Designing a minibinder against ComFB

The binding site on ComFB, a bacterial late competence development protein, poses a problem of mixed chemistry. Aromatic and aliphatic side chains that favor burial lie close to charged groups that need water or a polar partner, and a binder has to accommodate both. All structures and all gains or losses in binding described here came from computation, and none was checked by experiment.

Target sequence: MQLEIRNYYEVLLMEMLRDEGLMDELSEEYLADLCCVTLNQLPVRYVRHLVDTYFFEDFSELQTMKREIQDSLERARTFLKANALRRVQEEQAVQQRQAVEQTQLKNESSESTD

Starting binder sequence: SLSLREIKEIFVKIMRSYLDEAKRRGEDPEIAINTLRDELVEMAEKLIEDEKDRDPFIAKLYFILDRIYGLWKENQ

This is the structural model for those sequences.
């Protein structure tokens, strides 16, 4: 079954990213993460027909939704930056633990010679 | 005579039907949008006598079709 149902916030987000040139400037992987975090912070507004939505929405309503999206984008960028930093710190801790373990194994081996 | 709301409802149905068919047939987005725009503008000029109502309506048609064209091109 094919249903034509679409989240209008997703449509608006894609239009805004295209108009700002970000679709070409940012990596596809980062854009996917950014859009997911952004959309998950926004309410859903499902529509069937974009033509109807475009014709009957007013300017004030459109500007309000665009502002909500911009605020969500800012929060999403901050969240992704924090996650990337945390991941780097965790990787460094694992590497330090592995280095200590290798030194301990080496020392235990040499102690058994006597 | 038709009210502006009735005209909007007619135009919405025409736009939906035309665009669905054009996409199904794989028509060139630029040609399909330009053809639809020309036909809708001509209809608006015939159906809406008062320019104070007609001119903003036609401006809205251009705005809407430009948005549809952009989304259609992205999905090519």
């Amino acid at each position: 079954m094919q249903l034509e149902i679409r989240n209008y916030y997703e449509v608006l987000l894609m239009e805004m990213l295209r108009d700002e040139g970000l679709m070409d400037e940012l990596s596809e992987e980062y854009l996917a993460d950014l859009c997911c975090v952004t959309l998950n912070q926004l309410p859903v507004r499902y529509v069937r027909h974009l033509v109807d939505t475009y014709f009957f929405e007013d300017f004030s309503e459109l500007q309000t939704m665009k502002r909500e999206i911009q605020d969500s984008l800012e929060r999403a960028r901050t969240f992704l930056k924090a996650n990337a930093l945390r991941r780097v710190q965790e990787e460094q801790a694992v590497q330090q633990r592995q280095a200590v373990e290798q030194t301990q194994l080496k020392n235990e081996s040499s102690e058994s010679t006597d | 005579s038709l009210s502006l709301r009735e005209i909007k409802e007619i135009f919405v149905k025409i736009m939906r039907s035309y665009l669905d068919e054009a996409k199904r047939r794989g028509e060139d987005p630029e040609i399909a949008i330009n053809t639809l725009r020309d036909e809708l503008v001509e209809m608006a000029e015939k159906l809406i006598e008062d320019e104070k109502d007609r001119d903003p309506f036609i401006a809205k048609l251009y705005f809407i079709l430009d948005r549809i064209y952009g989304l259609w091109k992205e999905n090519q």

The 76-residue minibinder met the target through its first and third helices. Each mutant was made from, and compared with, the best design so far, called the template.

1. L71I, in the binder's third helix, left predicted affinity essentially unchanged. Leu71 had only grazed the target's Leu50 and Tyr54, and isoleucine brushed these along with Val11, Glu15 and Arg18. Moving the branch point of the side chain produced no firm contact, and the template was kept.

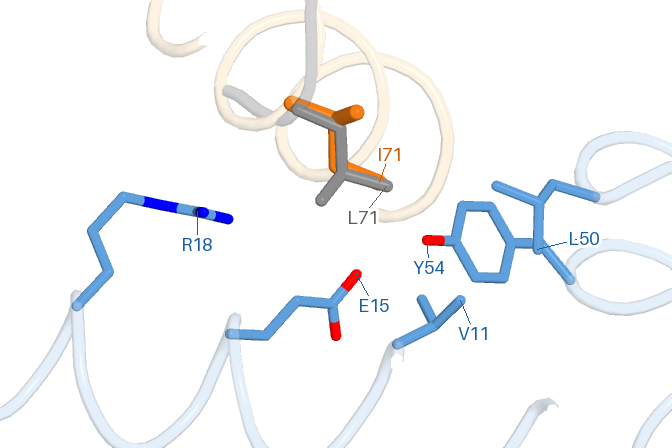
L71I beside target Val11, Glu15, Arg18, Leu50 and Tyr54, with the old side chain gray, the new one orange and target residues blue. In every panel, a dashed line is a polar contact in that particular model; a bond that most other predictions lack is treated as absent in the text.

2. R67N was predicted to impair binding severely. In the third helix, Arg67 had formed salt bridges with the target's Glu15 and Glu57, hydrogen-bonded to Tyr8 and lain against Tyr54. The mutant could not be placed reliably on the target, probably because short, neutral asparagine offered neither the reach nor the charge to join these groups.

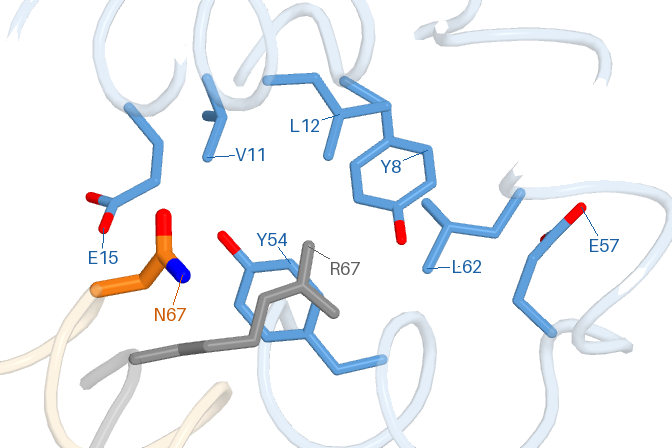
R67N with target Tyr8, Val11, Leu12, Glu15, Tyr54, Glu57 and Leu62.

3. With F57K, the mutant ranked far lower. Phe57, also in the third helix, had rested against the target's Phe55, and with lysine there no dependable binding arrangement emerged. A charged, flexible chain was presumably a poor replacement for a ring that helped to shield another ring from water.

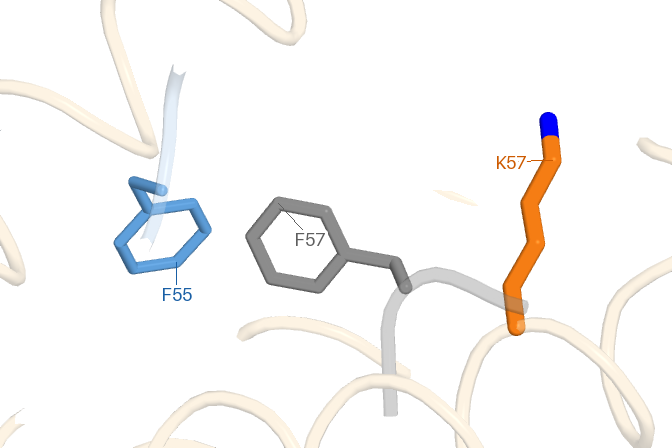
F57K, laid onto the earlier design's pose, beside target Phe55.

4. K8D and M15K, made together in the first helix, were expected to reduce affinity sharply. Lys8 had lain against the target's Phe55 and Phe56, and Met15 against Val51 and Phe55. The mutant's position on the target was uncertain. Both changes placed a new charge near nonpolar surface, a likely cost, but their effects could not be separated.

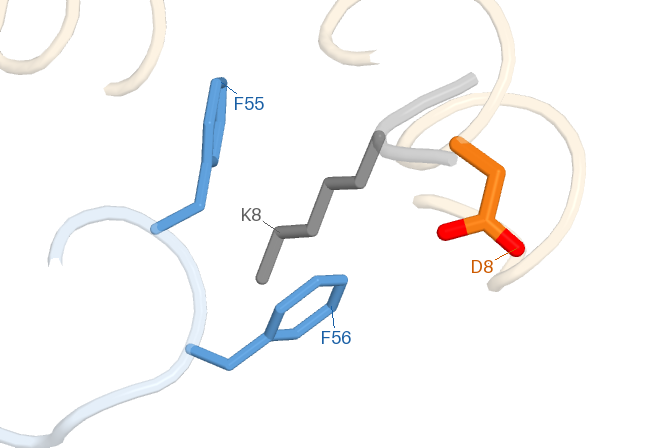
K8D, laid onto the earlier design's pose, beside target Phe55 and Phe56.

5. I64V improved the modelled interface. Like isoleucine, valine at this third-helix position sat against the target's Tyr54 and Phe55. Elsewhere, the binder's Arg16 gained close contact with Asp52, and its Lys60 hydrogen-bonded to the backbone of Tyr54. Trimming one carbon may have let the helices settle more snugly. This mutant became the template.

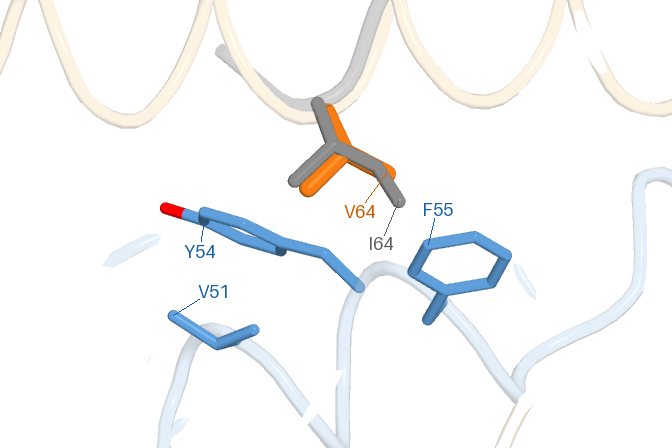
I64V with target Val51, Tyr54 and Phe55.

6. Predicted affinity fell with K8L. Leucine touched the target's Phe55 and Phe56 just as lysine had, but the binder's Phe57 lost contact with Phe55, and its Phe63 with Leu62. A branched side chain may have disturbed the surrounding fit, even though it looked chemically well matched to the rings. Lys8 stayed.

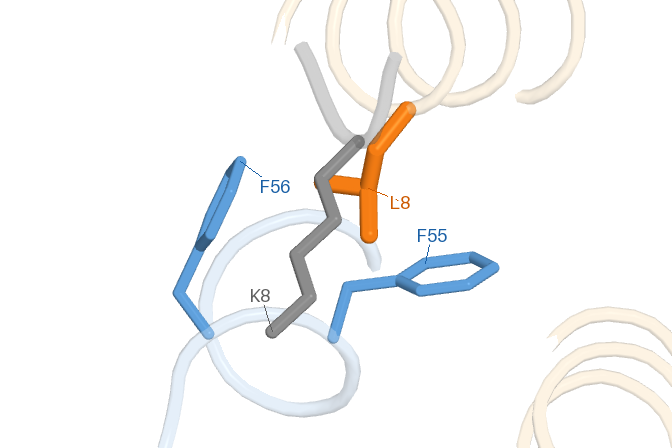
K8L beside target Phe55 and Phe56.

7. L71Q was predicted to improve binding. In the template, Leu71 lay against the target's Tyr54, whereas glutamine leaned on Leu50 and hydrogen-bonded to Arg6. Its carbon stem and amide tip appeared to suit a spot where nonpolar and polar groups meet. The change was carried forward along with I64V.

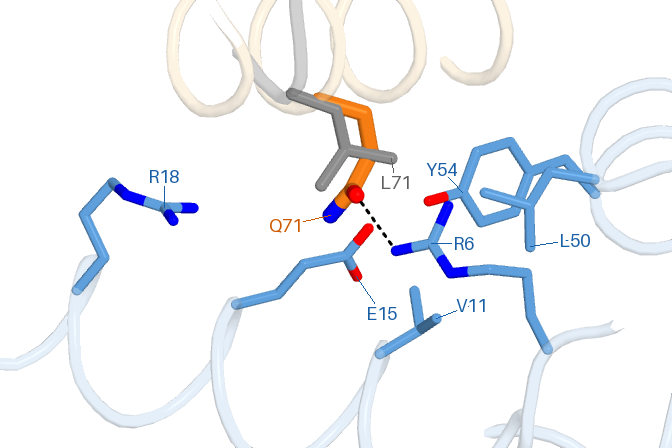
L71Q with target Arg6, Val11, Glu15, Arg18, Leu50 and Tyr54.

8. G70F and E74L, paired in the third helix, ranked higher. Gly70 had made no lasting contact, but phenylalanine spread across the target's Met14, Glu15, Arg18 and Met23. Leu74 gave up glutamate's salt bridge with Arg18 and met Met14 instead. The binder's Asp66 now paired with Arg18, Arg67 lay against Glu15, and Gln71 bonded to the backbone of Val11, while Lys60 lost its bond to the Glu57 backbone and Phe63 left Leu62. Covering the methionines plausibly drove the gain, although neither change was tested alone on this template. Both were adopted.

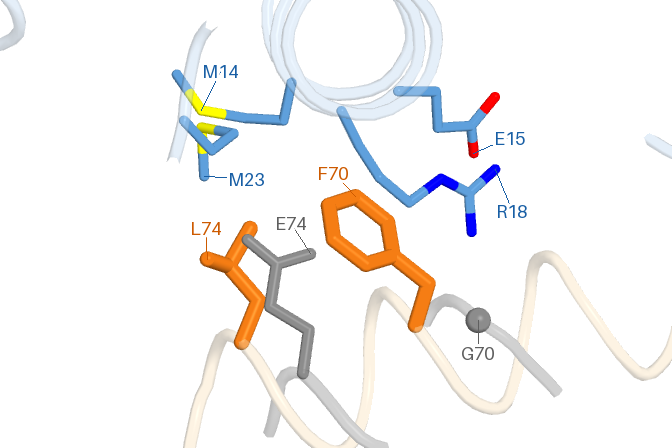
G70F and E74L with target Met14, Glu15, Arg18 and Met23.

9. F70E made the modelled interface deteriorate markedly. Of the target residues that the ring had covered, glutamate touched only Arg18, and the contacts recently gained by the binder's Asp66, Arg67 and Gln71 disappeared. Lys60 recovered its bond to the Glu57 backbone. Uncovering Met14 and Met23 while bringing an acid near Glu15 probably outweighed any attraction to Arg18.

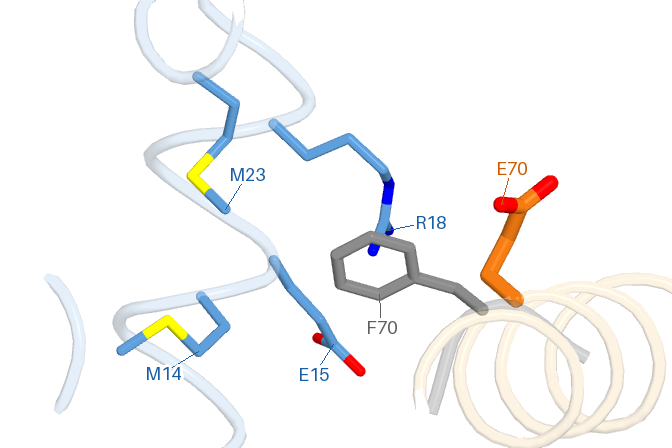
F70E with target Met14, Glu15, Arg18 and Met23.

10. V12A, in the first helix, neither raised nor lowered predicted affinity appreciably. Val12 had nestled among the target's Val51, Asp52, Phe55 and Phe56, which alanine only skimmed. The binder's Phe11 gained contact with Phe55 and may have offset the loss. The template retained valine.

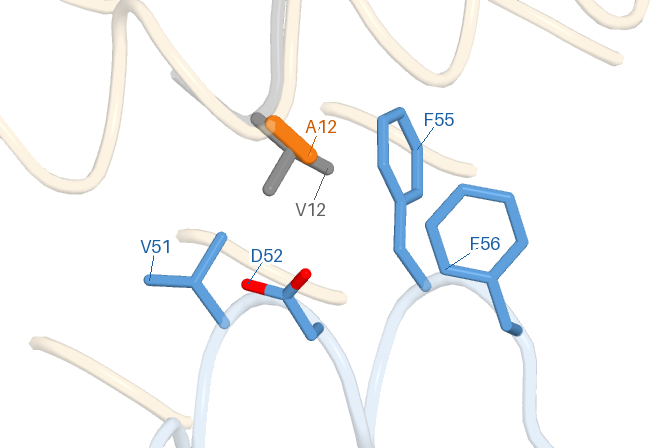
V12A with target Val51, Asp52, Phe55 and Phe56.

11. F70H together with Q71W was expected to reduce affinity. His70 reached the target's Arg18 but no longer Met14, Glu15 or Met23. Trp71 lay against Val11, Met14 and Leu50, without glutamine's hydrogen bonds to Arg6, Glu15 and the Val11 backbone. The binder's Asp66 also left Arg18 and Arg67 loosened against Glu15, though Lys60 regained the Glu57 backbone. Either change could have been responsible, and neither was kept.

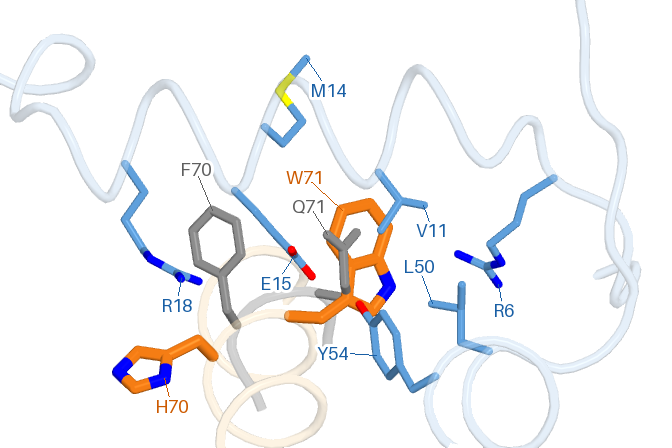
Q71W and F70H with target Arg6, Val11, Met14, Glu15, Arg18, Leu50 and Tyr54.

12. The E9A mutant ranked level with the template. Glu9, in the first helix, had made only glancing contact with the target's Phe56, and alanine made no persistent contact at all. There was apparently little to lose at this edge of the interface, and the template stood.

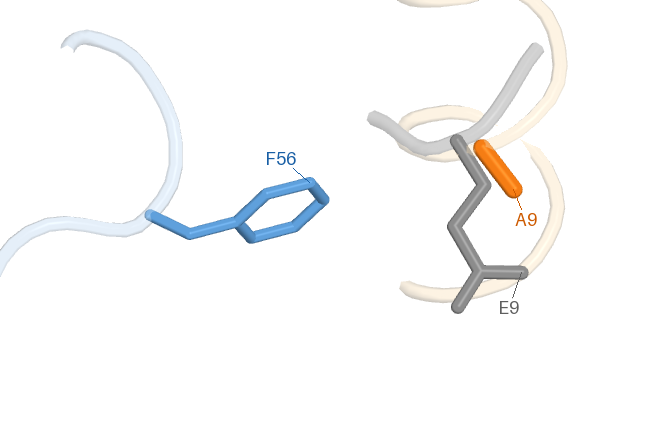
E9A beside target Phe56.

13. I68V was predicted to leave binding much as it was. Ile68, in the third helix, had touched the target's Val51 and Tyr54, while valine reached only Tyr54. The salt bridge from the binder's Asp66 to Arg18 also lapsed. The same trimming that had helped at position 64 brought no benefit here, so isoleucine remained.

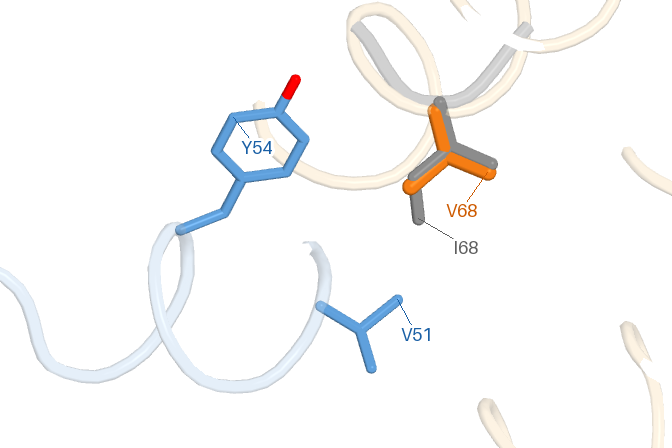
I68V with target Val51 and Tyr54.

14. With D66Q, predicted affinity held steady. Asp66, in the third helix, had formed a salt bridge with the target's Arg18, and glutamine found no regular partner. Ion pairs open to water often contribute little, because each charge is well solvated on its own, and this may have been such a case. The change was not adopted.

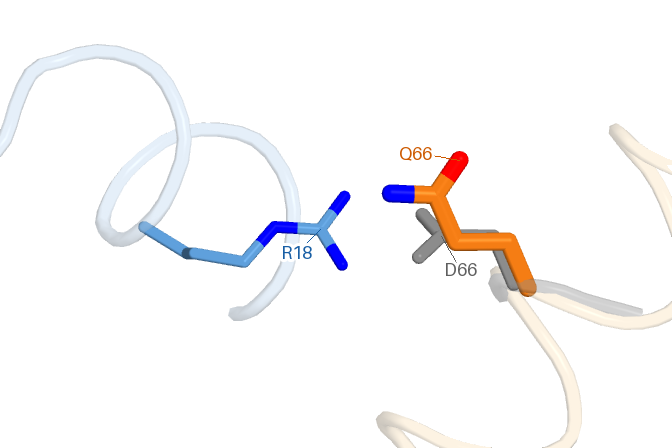
D66Q beside target Arg18.

15. Q71Y ranked lower than the template. Tyrosine lay against the target's Arg6, Val11 and Leu50 but reproduced none of glutamine's hydrogen bonds, and the binder's Asp66 parted from Arg18. Since that salt bridge had just proved dispensable, the missing hydrogen bonds or the bulk of the ring were the likelier cause. Gln71 was retained.

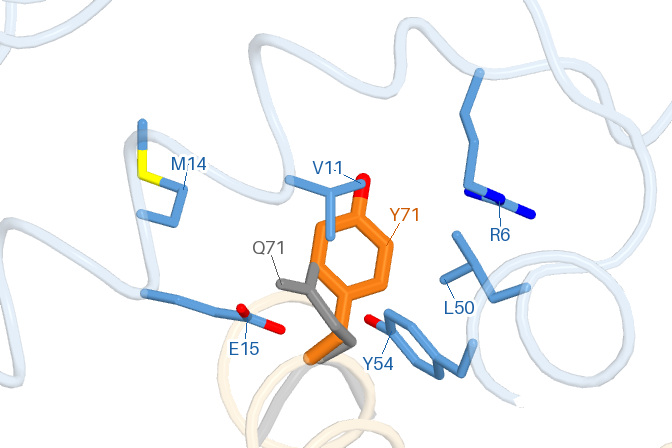
Q71Y with target Arg6, Val11, Met14, Glu15, Leu50 and Tyr54.

16. E9H had no clear effect on the modelled interface. Histidine rested against the target's Phe56, which glutamate had merely brushed. The added contact brought no advantage, perhaps because it was too peripheral to bury much surface, and the template was unchanged.

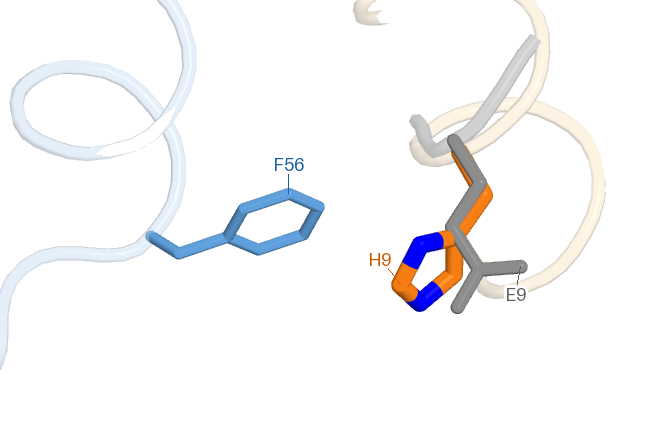
E9H beside target Phe56.

17. F57W was expected to leave affinity about where it stood. Tryptophan kept phenylalanine's contact with the target's Phe55, although the binder's Lys8 drew away from Phe56. Set beside the result for lysine, this suggested that position 57 needed an aromatic or similarly nonpolar face but gained nothing from a larger one. Phe57 stayed.

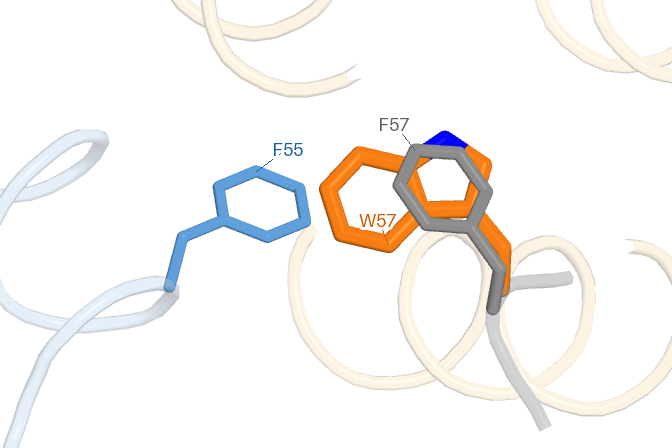
F57W beside target Phe55.

18. K8Q ranked alongside the template without displacing it. Lys8 by now touched only the target's Phe56, whereas glutamine touched Phe55 too. The binder's Lys60 shifted its hydrogen bond from the backbone of Tyr54 to that of Phe55, and Asp66 let go of Arg18. Positive charge thus seemed unnecessary at position 8, where glutamine, unlike leucine, shared lysine's slender stem and polar end.

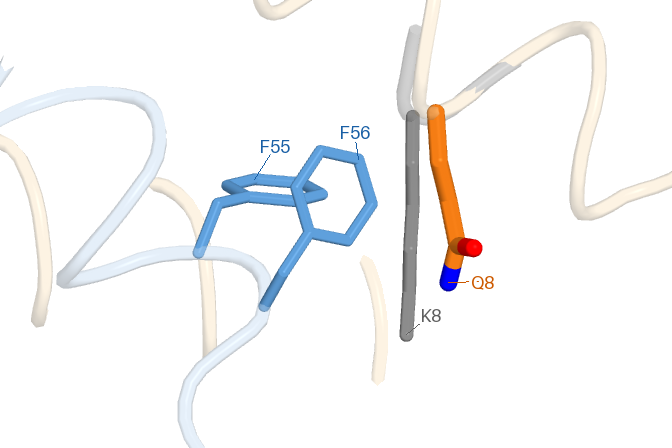
K8Q beside target Phe55 and Phe56.

19. E9M made no real difference to predicted affinity and was not kept. Like glutamate, methionine only skirted the target's Phe56. With acidic, small, aromatic and flexible nonpolar residues all faring alike, position 9 appeared to have little influence on the interface.

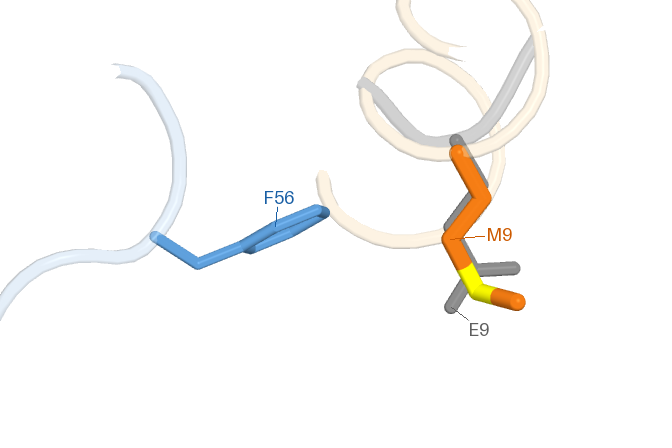
E9M beside target Phe56.

The best design overall was the template established by mutant 8, carrying I64V, G70F, L71Q and E74L. It ranked far higher than the starting binder, and its interface was predicted with confidence.

Final binder sequence: SLSLREIKEIFVKIMRSYLDEAKRRGEDPEIAINTLRDELVEMAEKLIEDEKDRDPFIAKLYFVLDRIYFQWKLNQ

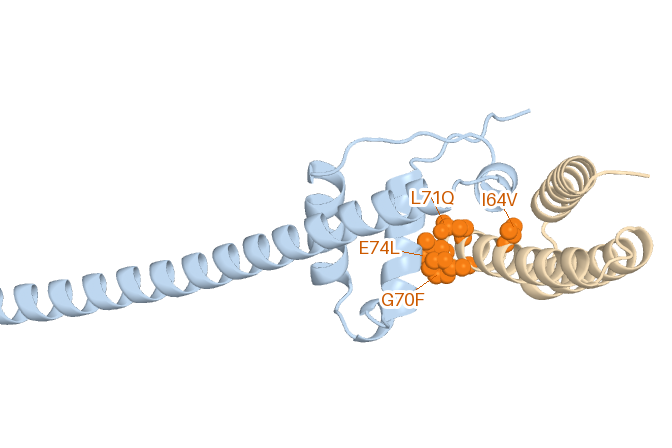
The final complex, with the target pale blue, the binder pale orange and the side chains that differ from the start as orange spheres.

The predictions favored nonpolar cover over two regions of ComFB. Around the target's Val51, Tyr54, Phe55 and Phe56, this came from an aromatic residue at binder position 57 and a compact valine at 64, accompanied by Val12, Met15, Leu61 and Ile68. Over the target's Met14 and Met23, it came from phenylalanine at 70, with leucine at 74 adjoining Met14.

The favored polar residues reached several partners at once. The binder's Arg67 joined the target's Tyr8, Glu15 and Glu57, and Gln71 bonded to Arg6, Glu15 and the Val11 backbone. Binder Arg16 also engaged His49 and Asp52, although it was never varied. Position 8 did best with lysine or glutamine, while 9, 12, 66 and 68 tolerated the changes tried.

The predictions argued against lysine at 57, glutamate at 70, a short neutral residue at 67, leucine at 8, a bulky ring at 71, and the combination of Asp8 with Lys15. Overall, they favored keeping charged groups off the nonpolar patches and placing long polar side chains where their tips could find partners.